Mutating a nanobody against a PadR family regulator

The starting design is a 124-residue nanobody with no reliably predicted position on its target, a PadR family transcriptional regulator from Eubacteriales. All structures and outcomes here are computed, not measured.

Target: MIQVYYMMNGVTGMSLKHGLLGILNYGSMTGYDLNKVFEDSLSFFWKAQQSQIYRELASLERLGLISSELVVQDGRPNKKVYRITGEGRKELDSWLRSGLSDDLFIKRSGFLMKVFFSGELRPEETARMLRAYLARCEAELKAMEQIPAVIEAHRLPGDRPEKALCWRMTALYGLDYYRMQISWAKKAIAELEAGQ

Starting nanobody: QVQLVESGGGLVQAGDSLRLACAASGINFHLQIIGWFRQAPGKEREYIARIGLNGDNTYYADSVKGRYTISRDNAKNTAYLQMNSLKPEDTANYYCAAVHILLFRPPNPPPVYWGQGTQVTVSS

Numbering runs sequentially along each chain, following no antibody scheme. Each mutant is made from and compared with the parent, the best design so far, and only an improvement is carried forward.

The first mutant, H100E in CDR3, is predicted to impair binding. It adds a negative charge to the loop, but neither design settles on the target, so no contact explains the result.

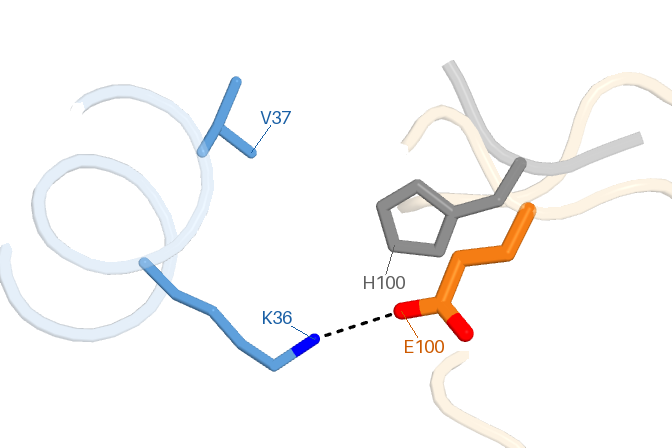
H100E near target K36 and V37, with the old side chain gray, the new one orange and target residues blue. In every panel, a dashed line is a polar contact in that particular model; only those that persist from model to model count as bonds in the text.

With L31K in CDR1 and P111K in CDR3, predicted affinity falls. Two nonpolar residues become flexible and positively charged. The placement stays uncertain, and their effects cannot be separated.

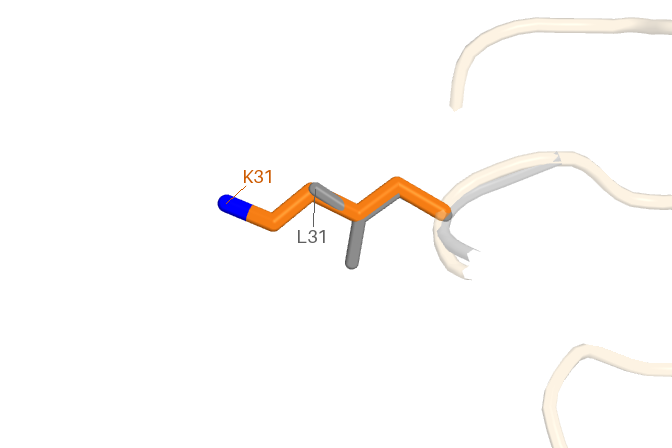
L31K, with the old binder laid onto the new pose and no target residue close enough to draw.

L102F enlarges a hydrophobic CDR3 side chain, and the modelled interface deteriorates. Again there is no dependable pose to show why.

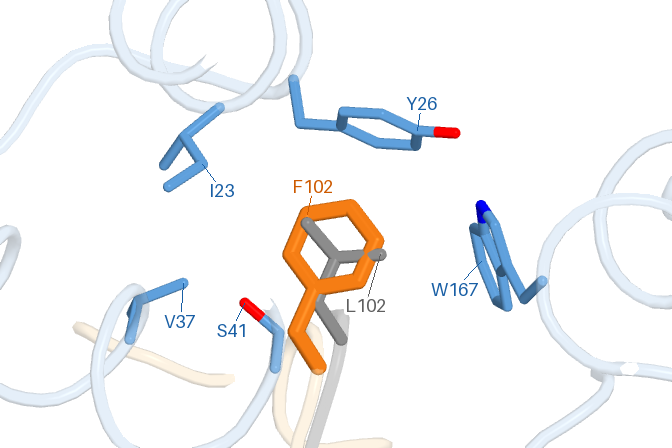
L102F among target I23, Y26, V37, S41 and W167.

Next come L103A and P111G, both in CDR3, and the modelled interface improves greatly. The nanobody now takes a definite position: the backbone of A103 hydrogen-bonds to target H154, while G111 grazes target A153 and H154. Trimming the leucine and removing proline's constraint may let the loop settle against the target, though neither mutation can be credited alone. This mutant becomes the parent.

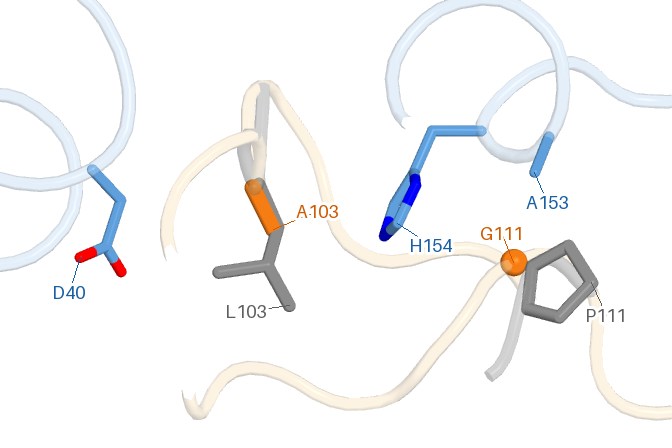
L103A and P111G with target D40, A153 and H154.

Pairing I101S with G111V makes predicted affinity fall steeply. In the parent, I101 rests against target Y26 and V37; the mutant has no trustworthy pose. Serine may be too small and polar for that patch, and valine may restrict a backbone that glycine leaves free.

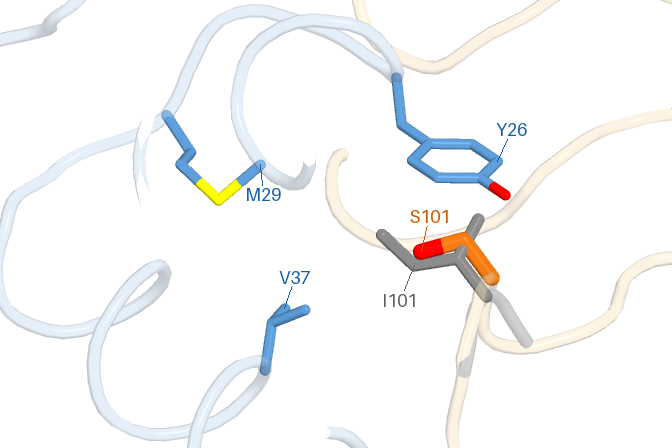
I101S beside target Y26, M29 and V37.

V99S and I101V together are predicted to impair binding severely. V99 packs against target H154 and L156, whereas serine hydrogen-bonds to H154 and gives up that packing. The shorter V101 keeps target Y26 but loses V37, and a hydrogen bond from binder N54 to target S28 also goes. The new polar bonds apparently do not repay these losses.

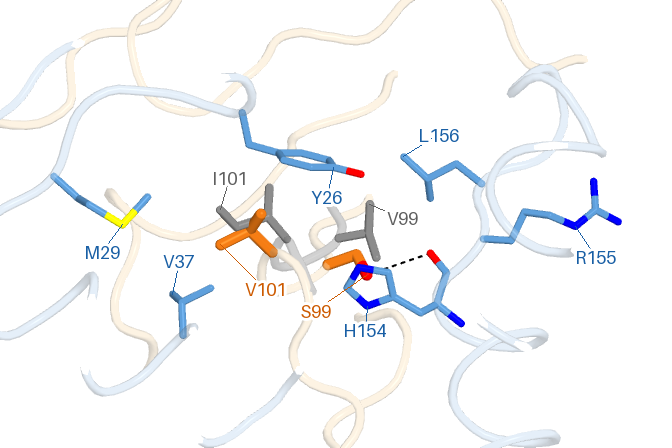
I101V and V99S with target Y26, V37, H154 and L156.

With P109Y in CDR3, the modelled interface deteriorates sharply. Both residues only brush target H154, but binder Y47 loses its packing against target D159, and binder N108 its hydrogen bond to target D40. Proline may therefore matter by shaping the loop.

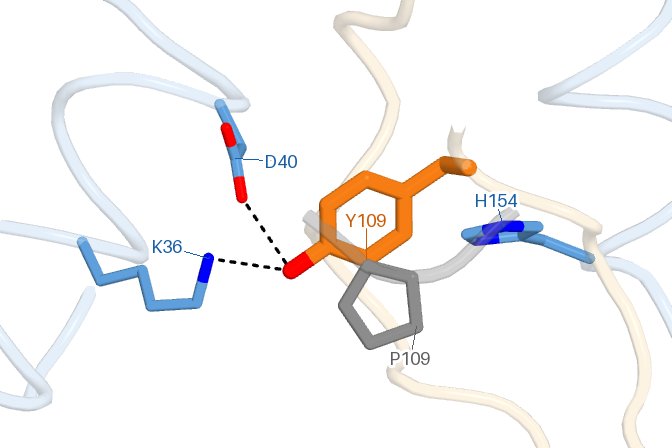
P109Y near target K36, D40 and H154, with the old binder laid onto the new pose.

A97V and V99Y add bulk at the base of CDR3, and predicted affinity falls a long way. A97's faint contact with target L156 disappears, and Y99 keeps L156 but loses H154. Framework residues F37 and Y47 also leave L156, and Y47 loses its hydrogen bond to target D159. New packing of Y47 against target P157 and binder P106 against target I147 does not compensate. The larger side chains may push the target loop off the framework.

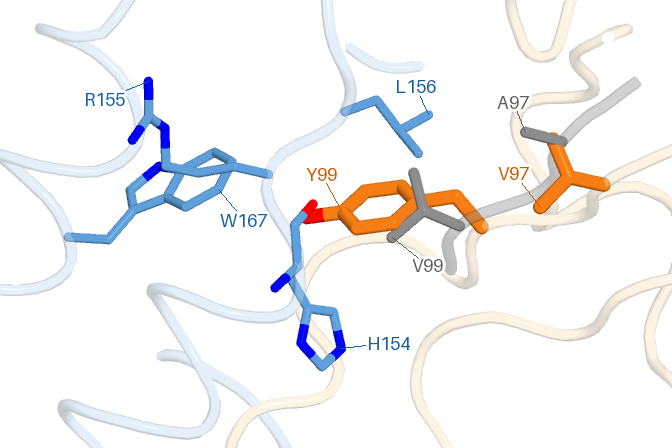
V99Y and A97V with target H154, R155, L156 and W167.

The combination of D56Y in CDR2 and G111K is predicted to impair binding greatly. The parent's residues make only glancing contacts, D56 with target R89 and G111 with target A153 and H154, yet the mutant cannot be placed reliably. Losing glycine's flexibility is a plausible cause, but the tyrosine may contribute.

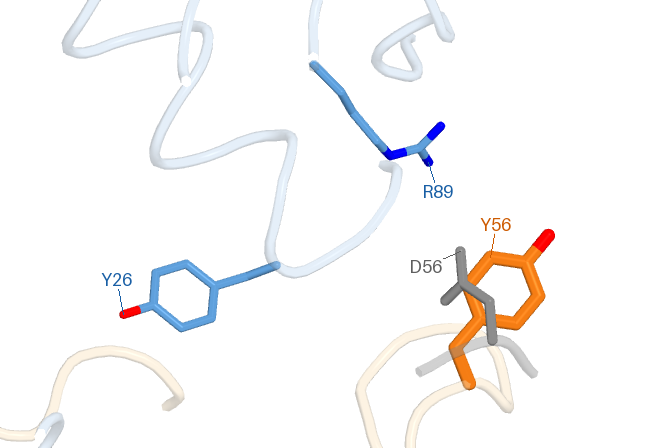
D56Y near target Y26 and R89.

After N54L in CDR2 and V112F in CDR3, the modelled interface deteriorates. N54 hydrogen-bonds to the backbone and side chain of target S28; leucine's side chain cannot, and lies against target G27 instead. F112 keeps valine's contact with target L156, and binder I33 joins it, but binder F37 and Y47 lose theirs. Y47 also trades its bond to target D159 for contacts with P157. Either disturbance could be responsible.

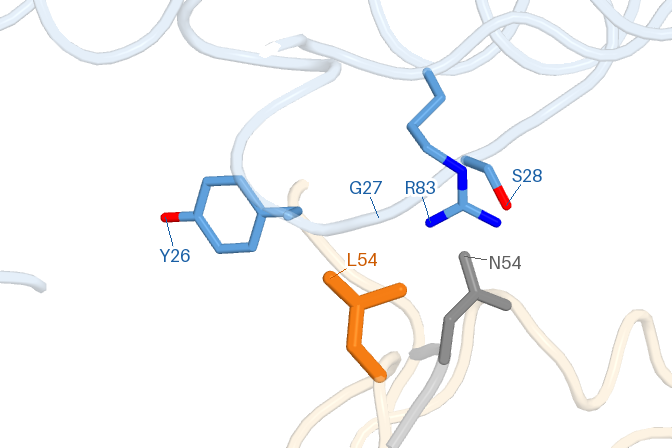
N54L beside target Y26, G27, S28 and R83.

R105H and P106F replace neighbours in CDR3, and predicted affinity falls sharply. In the parent, R105 shares a backbone hydrogen bond with target D40 and lies against D40 and F44, while P106 skims target Q146. The mutant's position is uncertain. Histidine may lack arginine's reach, or the loop may need its proline.

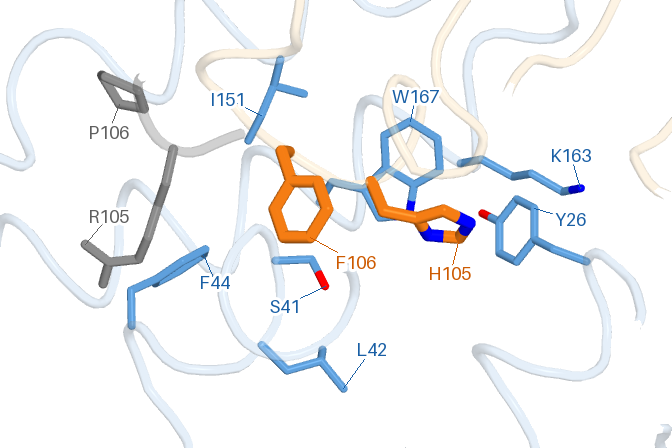
R105H and P106F near target Y26, S41, F44, I151 and W167, with the mutant laid onto the parent's pose.

N54D, made alone, is predicted to improve binding. Aspartate, similar in shape to asparagine, retains both hydrogen bonds to target S28, packs against G27 and S28, and adds a salt bridge to target R83. Binder N28 also gains a hydrogen bond to target D33. The benefit probably comes from adding a complementary charge while preserving the polar fit. D54 is carried forward.

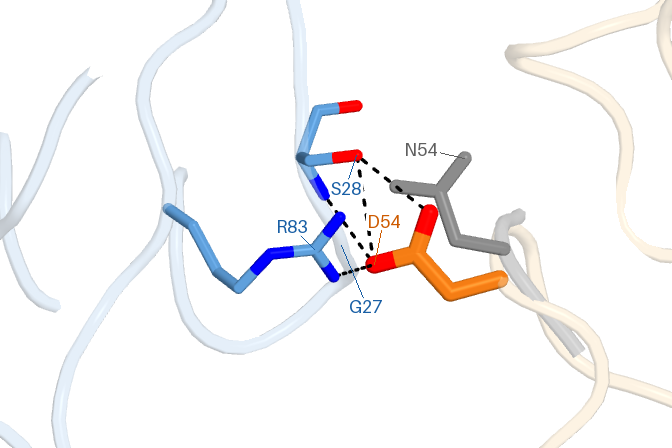
N54D with target G27, S28 and R83.

With I33E in CDR1 and H100R in CDR3, predicted affinity rises. H100 only grazes target V37 and H154, whereas arginine forms a salt bridge with target D40. Binder R105 gains another with target E39, and A103 and P106 now pack against target H154 and Q146 respectively, although F104 leaves target F44. At position 33, a faint contact with target L156 gives way to a negative charge near the acidic target D159. Arginine thus seems the likelier source of the gain, consistent with the earlier result for H100E, but neither mutation is tested alone. Both enter the parent.

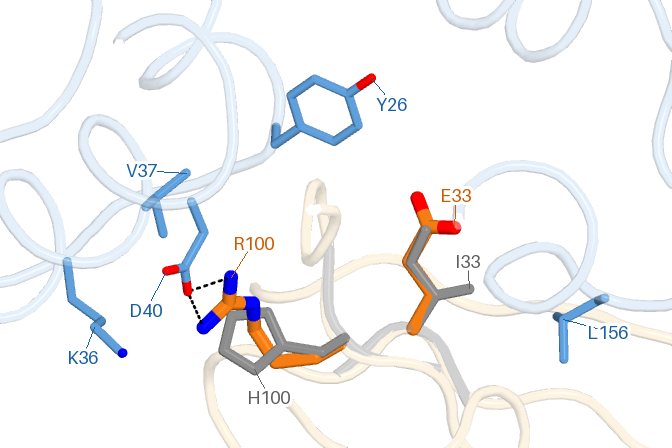
H100R and I33E with target Y26, K36, V37, D40 and L156.

When L102K and F104L are made in CDR3, the modelled interface deteriorates severely. L102 sits against target Y26, V37 and W167; lysine adds a hydrogen bond to Y26 but loses V37. L104 keeps phenylalanine's contacts except that with target H154. Binder A103 also loses its hydrogen bond to H154, and P106 its packing against target I147. A charge in a hydrophobic patch and the loss of an aromatic ring could both be costly.

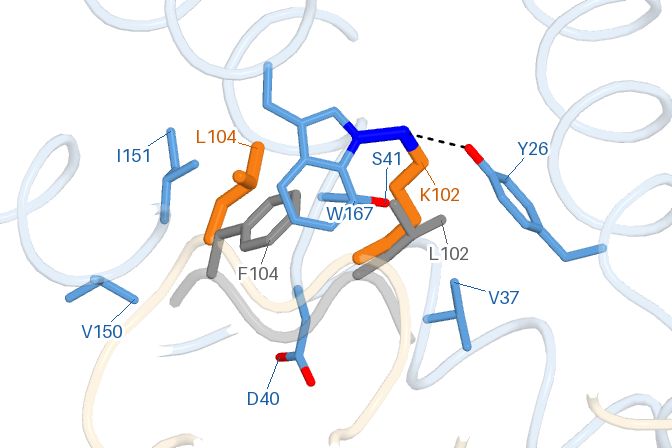
F104L and L102K among target Y26, V37, D40, S41, I151 and W167.

L53F in CDR2 is predicted to impair binding greatly. Phenylalanine keeps leucine's contacts with target Y26 and G27 and also reaches M29, but binder L31 loses M29 and D54 stops packing against target S28. The hydrogen bond to target D33 passes from binder N28 to H30. The ring may crowd its neighbours out of their places.

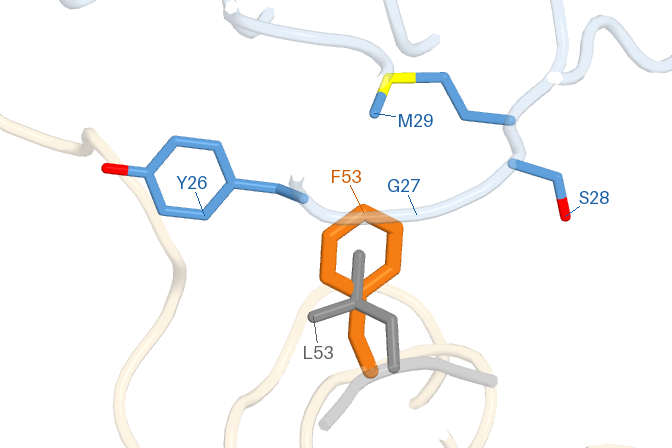
L53F beside target Y26, G27, S28 and M29.

Combining L31R with I101W makes predicted affinity fall steeply. In the parent, L31 lies against target M29, D33 and V37, and I101 against target Y26 and V37; the mutant has no dependable placement. This shared patch may not accommodate arginine's charge, tryptophan's bulk, or both.

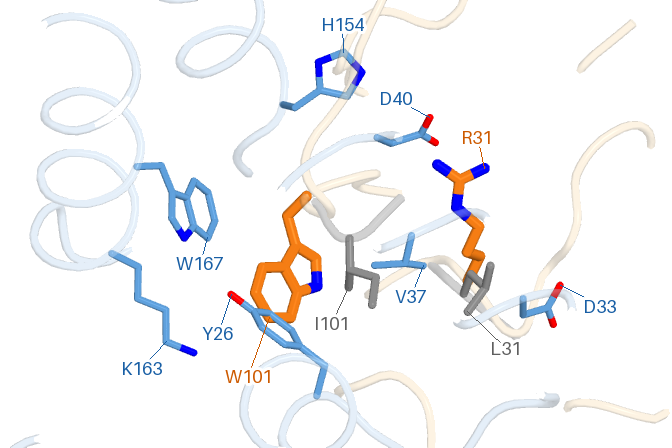
I101W and L31R near target Y26, D33, V37, D40, H154 and W167, with the mutant laid onto the parent's pose.

The best design carries I33E, N54D, H100R, L103A and P111G. Its modelled interface is confidently placed and greatly improved over the start.

Final nanobody: QVQLVESGGGLVQAGDSLRLACAASGINFHLQEIGWFRQAPGKEREYIARIGLDGDNTYYADSVKGRYTISRDNAKNTAYLQMNSLKPEDTANYYCAAVRILAFRPPNPPGVYWGQGTQVTVSS

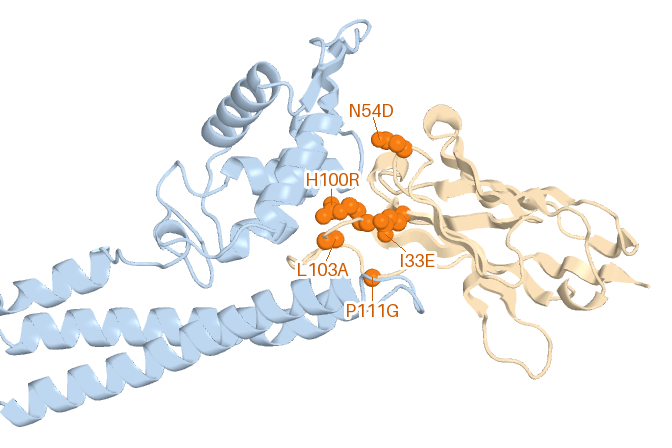
The final complex, with the target pale blue, the binder pale orange and the side chains that differ from the start as orange spheres.

Against this target, the predictions favor medium-sized aliphatic side chains at binder positions 31, 53, 101 and 102, covering the patch around target Y26, M29 and V37, with the aromatic F104 against target I151, H154 and W167. The target loop from H154 to D159 is held by binder V99, V112 and R50 and by framework F37, Y47 and W114. CDR3 fares best with the small A103 and G111 as a pair, and with R105, P106 and P109 retained.

Around that core, the predictions favor complementary charges: binder D54 facing target R83 while hydrogen-bonding to S28, and binder R100 and R105 facing target D40 and E39. Binder E33 has no demonstrated benefit of its own. They disfavor larger aromatic rings at 53, 102 and 109, and, judging from paired mutations, added bulk at the base of CDR3, polar or charged replacements at 31, 99, 101 and 102, and giving up the glycine at 111.